Designing a minibinder for pyridoxal phosphate homeostasis protein

The target is pyridoxal phosphate homeostasis protein from a Bacillota bacterium. Its site combines a helix bearing W101, P102, V105 and E109, a second helical stretch around E139 and F143, and loops carrying R80, T83 and R100.

Target sequence: MDSLQTNLIEIRRRIERAAQSAGRDPCDIRLIAVSKAASVDAIQTLIAAGHCDFGENRLPAGLKKLQAVEAEVRWHMIGRIQTNKIKYLPQFSLIHSLDRWPLAVALNEYALKKDLRFRCLVQVNIARDPNKAGILPGELPDFITSLSELNNLEIQGLMTIPALEADSQQTRSWYANLANQFAETGAGKLPGNVKMRWLSMGMSDDFELAVAAGANMVRVGSAIFSN

Starting binder, 79 residues: MYDYRRLDSFYVTFVDDGTVFAVEAERLDARGRRDRDGRDRDAYRVRFLRFTDDGVREYDVRFSARFLNNLLNRYRRRR

Structure prediction before any mutation:
Amino acid sequence: MDSLQTNLIEIRRRIERAAQSAGRDPCDIRLIAVSKAASVDAIQTLIAAGHCDFGENRLPAGLKKLQAVEAEVRWHMIGRIQTNKIKYLPQFSLIHSLDRWPLAVALNEYALKKDLRFRCLVQVNIARDPNKAGILPGELPDFITSLSELNNLEIQGLMTIPALEADSQQTRSWYANLANQFAETGAGKLPGNVKMRWLSMGMSDDFELAVAAGANMVRVGSAIFSN
Amino acid sequence: MYDYRRLDSFYVTFVDDGTVFAVEAERLDARGRRDRDGRDRDAYRVRFLRFTDDGVREYDVRFSARFLNNLLNRYRRRR
Repeated sequence: MDSLQTNLIEIRRRIERAAQSAGRDPCDIRLIAVSKAASVDAIQTLIAAGHCDFGENRLPAGLKKLQAVEAEVRWHMIGRIQTNKIKYLPQFSLIHSLDRWPLAVALNEYALKKDLRFRCLVQVNIARDPNKAGILPGELPDFITSLSELNNLEIQGLMTIPALEADSQQTRSWYANLANQFAETGAGKLPGNVKMRWLSMGMSDDFELAVAAGANMVRVGSAIFSN
Repeated sequence: MYDYRRLDSFYVTFVDDGTVFAVEAERLDARGRRDRDGRDRDAYRVRFLRFTDDGVREYDVRFSARFLNNLLNRYRRRR
């Protein structure tokens, strides 16, 4: 068993322990292997081991990698999207980084013209850091309501990216806050094209904290692909 | 930061990643009432416009005054 398979097994076991300690079913938590620095061969090794979810940060580089792999797996766009690069997105299964209204409009228009639908998560700036991307927590109700006008988008939940310099207590607080907002939003009245299915938060250094808070997608790169 | 909430109506253009957008906003009548959906009564009816090579796409939306002000200020140069 090579180091990639060993790393994947170890990360899955850590997710399982975190879920069980929080009283959750580990099968409800999806691991996204962040492949931005990975070779095609590394990605194909994980596919052969049964892994089906990969995340890419940049366009068109992410699309080129997806095409070079030539496998039917789920590709996630997890990095910032420039509105002039939407043409590279149709082969992605889920867009995590819907972080602003002008992007939502541009995605919807492209999807309408191409007779397709984009599946998206709304990126929330949970830290309320003016230098970070995402919808502010207080803005989320208005944003969600307005998404009813964008019928070629399917909104399936929320995403956040925490600050790198935060300690674990601050990170835990932010994840708890987003999980609470996710639950409140899901319990409320939602447009027909919006549901709260996925809560994407947690990365290589803190995914156990995110799982404990309620994440059901975690995004792990270096802990899988490097040693 | 500019306070658009002082205006009853306005028209503003901005650019996001090379695409031109516009907001044409008119304050809704809030006569002392929150609407039945619990939305903030200080709100605007907005024609949100996207300008492309093929023409203009228009979306009619309702934004709270706070949301619209924050959105537009993200595109203002230096405070």

All structures and binding outcomes here are computed estimates, and none has been measured. Each mutant is compared with the parent, the best design so far. Substitutions are always in the binder.

Problem: Is Y75L likely to make the binder stickier toward the target?

Solution: No, likely less sticky. Leucine in the binder's helix still meets target P102, as tyrosine did, but binder L71 loses contact with target W101. The cost may lie in that neighbouring packing, and the parent stays.

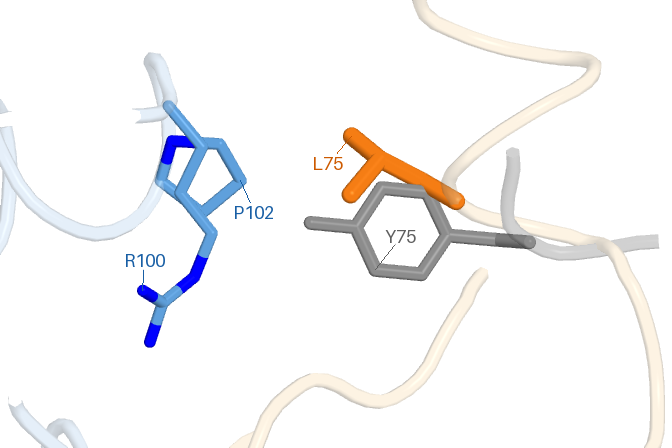
Y75L near target R100 and P102, with the old side chain gray, the new one orange and target residues blue. Here and below, any dashes link polar atoms that lie close in one sampled model; the discussion ignores those that don't recur across predictions.

Problem: Would you expect E58P to destabilise the complex?

Solution: No, the complex is likely stabilised, and this mutant becomes the parent. Neither residue at this fourth-strand position steadily touches the target, so contacts do not explain the gain. Proline may restrain the backbone helpfully.

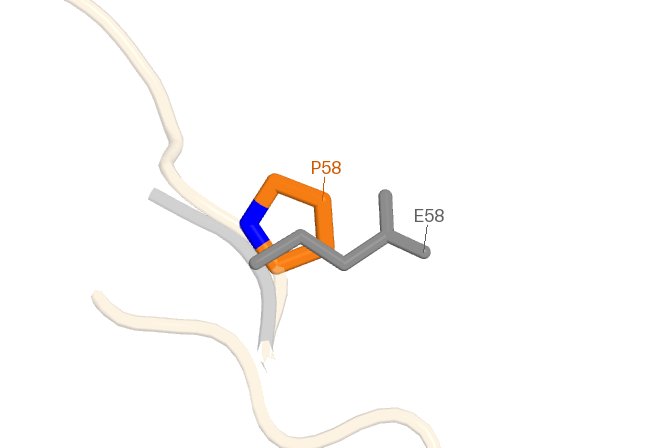
E58P, with no target residue close enough to draw.

Problem: Is the Y11E, F48W, L49F mutant affinity-enhancing, affinity-reducing or neutral?

Solution: Strongly affinity-reducing, by prediction, so it is dropped. Binder F48, on the third strand, rests against target W101, P102 and V105, whereas tryptophan misses P102. The larger ring may fit poorly, though positions 11 and 49, which lack steady target contacts, could affect the fold.

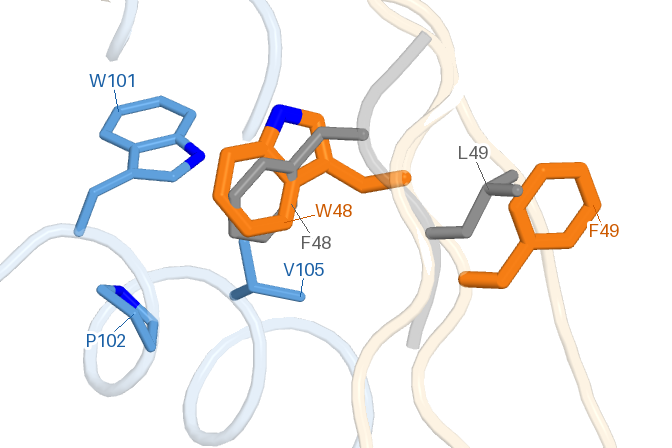
F48W and L49F with target W101, P102 and V105.

Problem: Are D16N, Y59V and R78Y together likely to make the binder stickier?

Solution: No, likely far less sticky, with no reliable bound arrangement. In the parent, which stays, D16 forms a salt bridge with target R100, while Y59 lies on target V105, E109 and L150 and hydrogen-bonds to N108. Removing the charge or the ring could each hurt. Binder R78 only grazes the target.

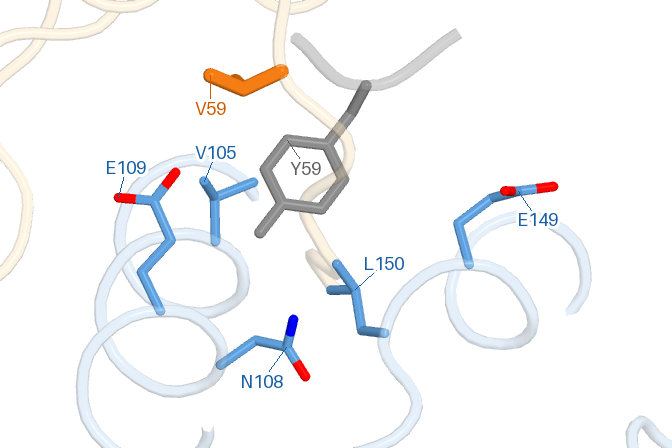
Y59V laid onto the parent's pose, with target V105, N108, E109 and L150.

Problem: Would you expect R50G, D54G and N70D to destabilise the complex?

Solution: Yes, it is likely destabilised, and the parent stays. The glycines give up salt bridges to target E109 and K113, along with binder R50's packing on target V105 and A106. At position 70, a hydrogen bond to target E139 gives way to neighbouring negative charges. Any of these could contribute.

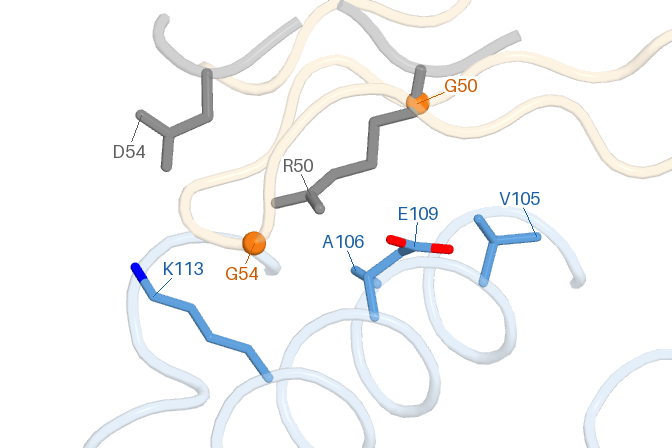
R50G and D54G with target V105, A106, E109 and K113.

Problem: How would you classify R74W: affinity-enhancing, affinity-reducing or neutral?

Solution: Affinity-reducing in the model, so it is not kept. The helix arginine only brushes target G134, and tryptophan only brushes P130. Meanwhile binder D16 and L71 stop packing against target R100 and W101, respectively, suggesting that the bulky ring disturbs more than it adds.

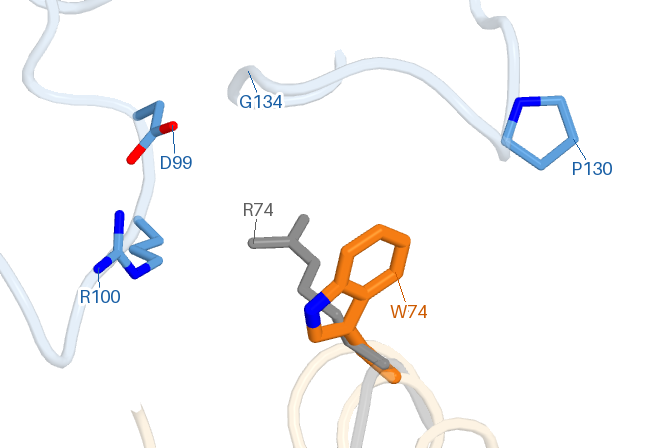
R74W with target D99, R100, P130 and G134.

Problem: Are D16N, Y59F and V61Q likely to make the binder stickier?

Solution: No, likely much less sticky, and no dependable complex emerges. The mutant removes the charge facing target R100 and the hydroxyl available to target N108, and puts a polar amide where valine touched target W101 and E149. The effects cannot be separated, and the parent stays.

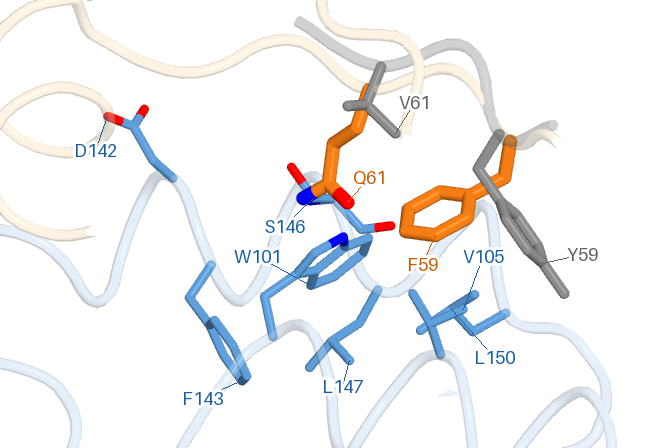
Y59F and V61Q laid onto the parent's pose, with target W101, V105, F143 and L150.

Problem: Would you expect F67H to destabilise the complex?

Solution: Yes, it is likely destabilised severely, so F67 stays. From the binder's helix, phenylalanine reaches target E139 and F143. Histidine keeps only E139, and binder L71 loses target W101. A smaller, more polar ring probably cannot fill this hydrophobic spot.

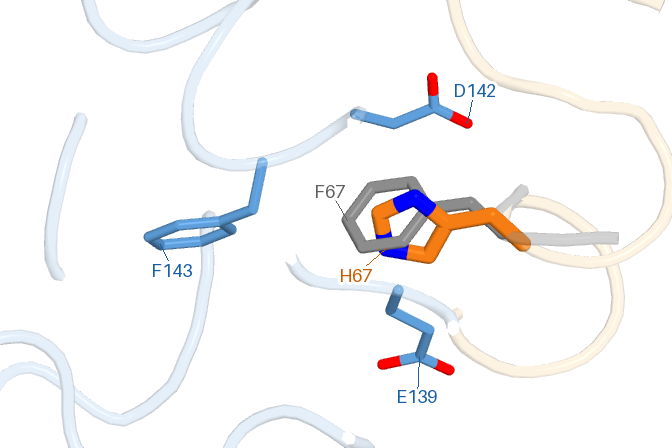
F67H with target E139, D142 and F143.

Problem: Is the D16W, D17E, Y59R mutant affinity-enhancing, affinity-reducing or neutral?

Solution: Predicted to be sharply affinity-reducing, without a trustworthy placement, so it is discarded. Both parent aspartates pair with target R100, and D17 also hydrogen-bonds to the backbone of target T83. Crowding this polar region could be costly, as could placing a charge beside target V105 and L150.

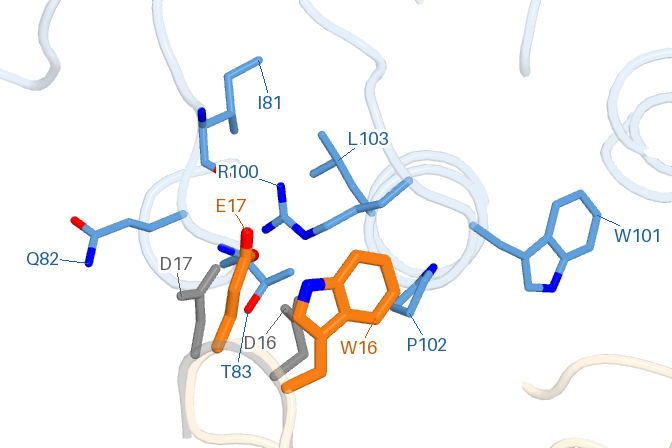
D16W and D17E laid onto the parent's pose, with target Q82, T83, R100 and P102.

Problem: Is Y2R likely to make the binder stickier?

Solution: No, likely less sticky, and Y2 stays. Neither side chain at this loop position makes lasting contact with the target, so the interface offers no explanation.

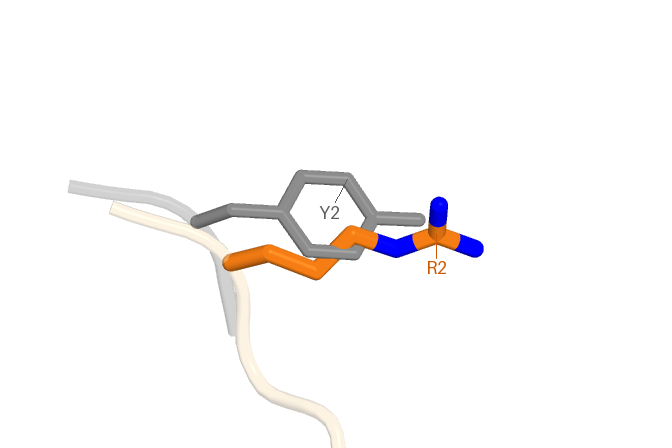
Y2R, with no target residue within drawing distance.

Problem: Would you expect F48W, R57K and Y75M to destabilise the complex?

Solution: Yes, likely by a wide margin, and the binder's position becomes uncertain. The parent, which stays, has F48 and Y75 on target P102 and R57 against target E109. This second poor result with F48W casts suspicion on tryptophan without isolating it.

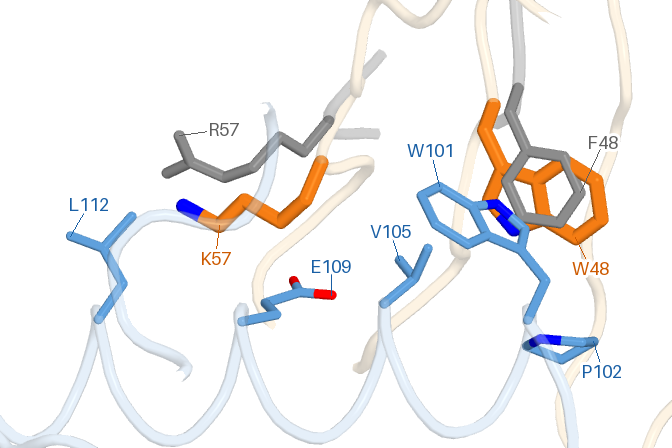
F48W and R57K with target W101, P102, V105 and E109.

Problem: Is the D16Q, D17E, V61I mutant affinity-enhancing, affinity-reducing or neutral?

Solution: Heavily affinity-reducing, as modelled, and not kept. Binder E17 still pairs with target R100, and I61 preserves valine's contacts. However, neutral Q16 loses its salt bridge to R100, and binder F48 leaves target P102. The missing charge is a plausible cause.

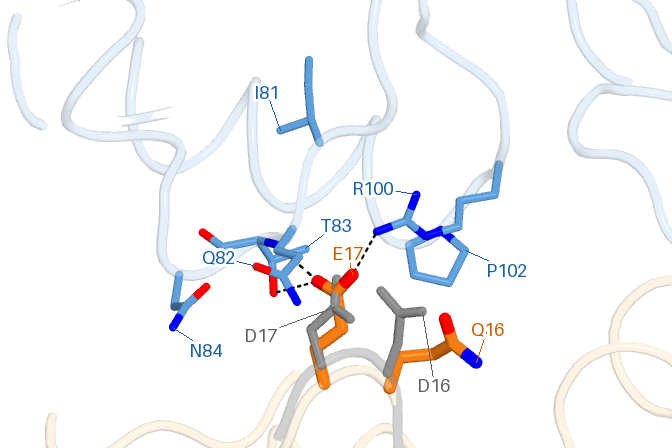
D16Q and D17E with target Q82, T83, R100 and P102.

Problem: Are R50L, D60N and L71M likely to make the binder stickier?

Solution: Yes, likely much stickier, and this mutant becomes the parent. Leucine at 50 gives up the salt bridge to target E109 but, unlike the earlier glycine, keeps packing on V105 and E109. Flexible M71 touches target P102 as well as W101, while position 60 still just skims target E149. Binder D17 trades its hydrogen bond to target T83 for one to N84, and binder T19 gains one to T83. Better hydrophobic fit may be responsible, but no substitution earns individual credit.

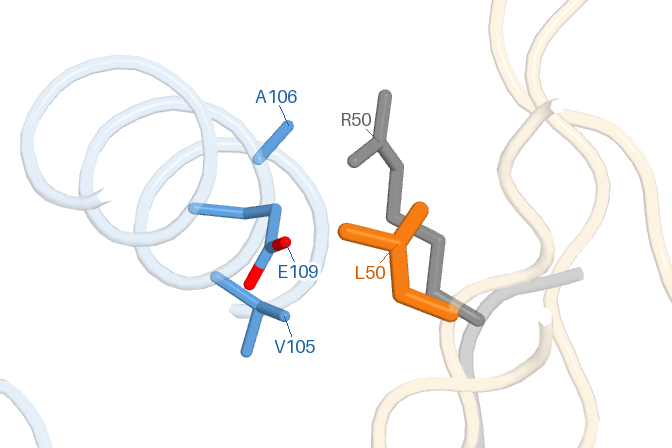
R50L with target V105, A106 and E109.

Problem: Would you expect F48R to destabilise the complex?

Solution: Yes, likely drastically, leaving no credible bound model, so F48 stays. Phenylalanine covers target W101, P102 and V105, a largely nonpolar patch that probably cannot compensate for burying arginine's charge.

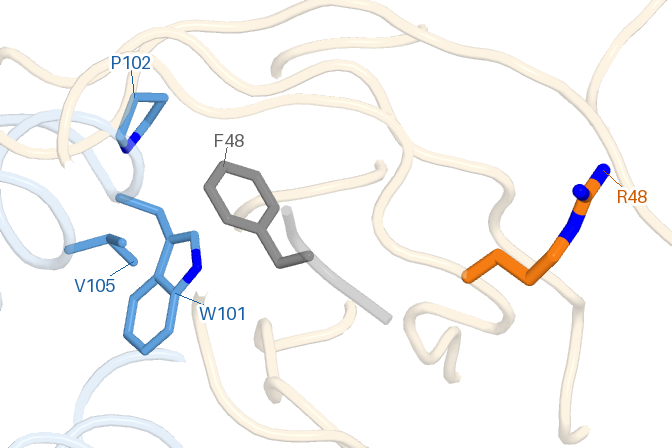
F48R laid onto the parent's pose, with target W101, P102 and V105.

Problem: How would you classify Y75A: affinity-enhancing, affinity-reducing or neutral?

Solution: About neutral by prediction, so the parent stays. Alanine loses target P102, while binder S64 gains a hydrogen bond to target D142 and binder R74 a salt bridge to E139. The ring seems dispensable here. Y75L was tested in a different parent, and M71's contact with P102 may now compensate.

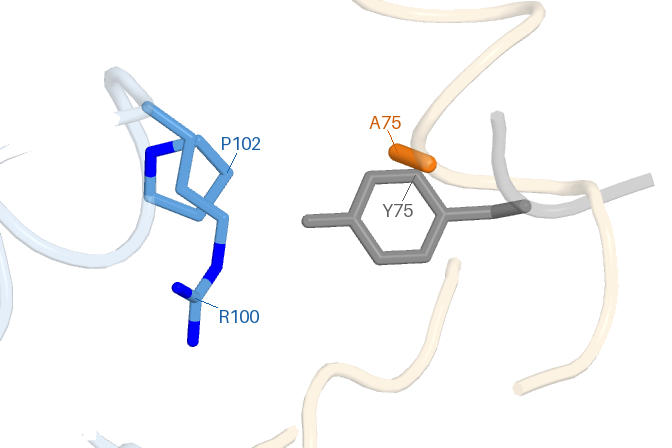
Y75A with target R100 and P102.

Problem: Are M71V, Y75W and R79D likely to make the binder stickier?

Solution: No, stickiness is likely about unchanged, and the parent stays. The shorter valine loses target W101 and P102, but tryptophan at 75 reaches both, so the changes may offset each other. Position 79 has no steady target contact either way.

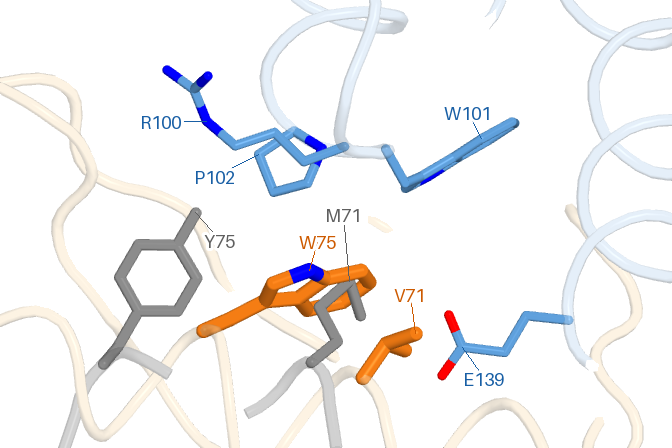
M71V and Y75W with target R100, W101, P102 and E139.

Problem: Would you expect R39Q, V61N and Y75I to destabilise the complex?

Solution: Yes, likely greatly, with no convincing docked structure, so the parent stays. Glutamine removes the loop charge that paired with target D142, asparagine replaces a nonpolar contact with target W101, and isoleucine replaces the ring on target P102. Since alanine was tolerated at 75, the first two are likelier suspects.

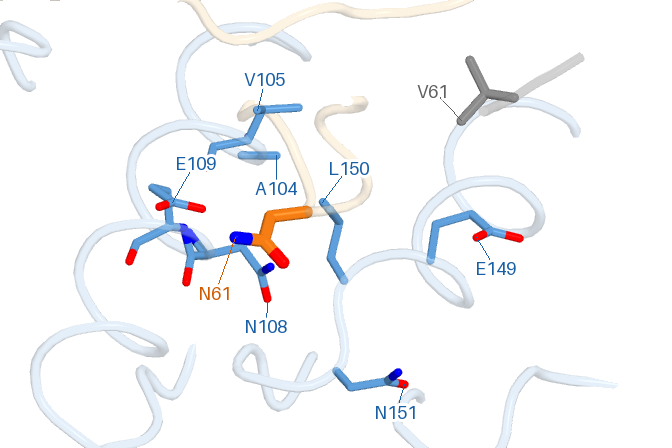
V61N laid onto the parent's pose, with target V105, N108, E149 and L150.

The best design carries R50L, E58P, D60N and L71M. It is predicted to bind far better than the start, with a confidently modelled interface.

Final binder: MYDYRRLDSFYVTFVDDGTVFAVEAERLDARGRRDRDGRDRDAYRVRFLLFTDDGVRPYNVRFSARFLNNMLNRYRRRR

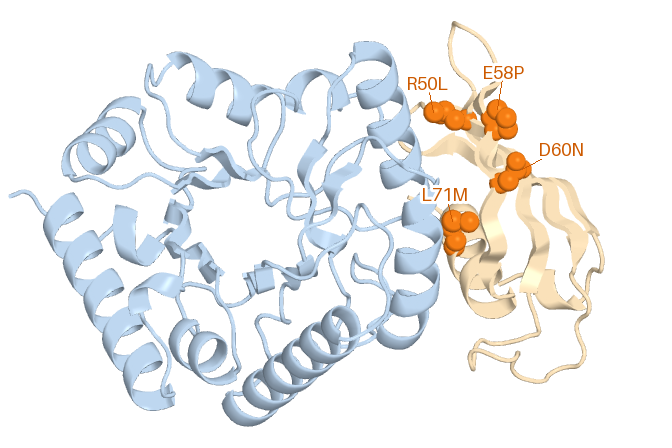
The final complex, with the target pale blue, the binder pale orange and the substituted side chains as orange spheres.

The predictions favor a binder that covers target W101, P102, V105 and F143 with well-fitted hydrophobic side chains. The clearest cases are binder F48 and F67, where arginine and histidine, respectively, each carry a large penalty alone. Evidence from combined substitutions also favors leucine at 50, tyrosine at 59, a nonpolar residue at 61 and methionine at 71. Position 75 is more forgiving in the final design, and proline at 58 helps without steadily touching the target.

Around this core, the predictions favor keeping binder D16 and D17 opposite target R80 and R100, binder R39, D54 and R57 opposite target D142, K113 and E109, and a neutral hydrogen-bond donor at 70 facing target E139, although none was tested alone. They argue against charged or polar groups in the hydrophobic core, tryptophan at 48 or 74, and removing the negative charge at 16.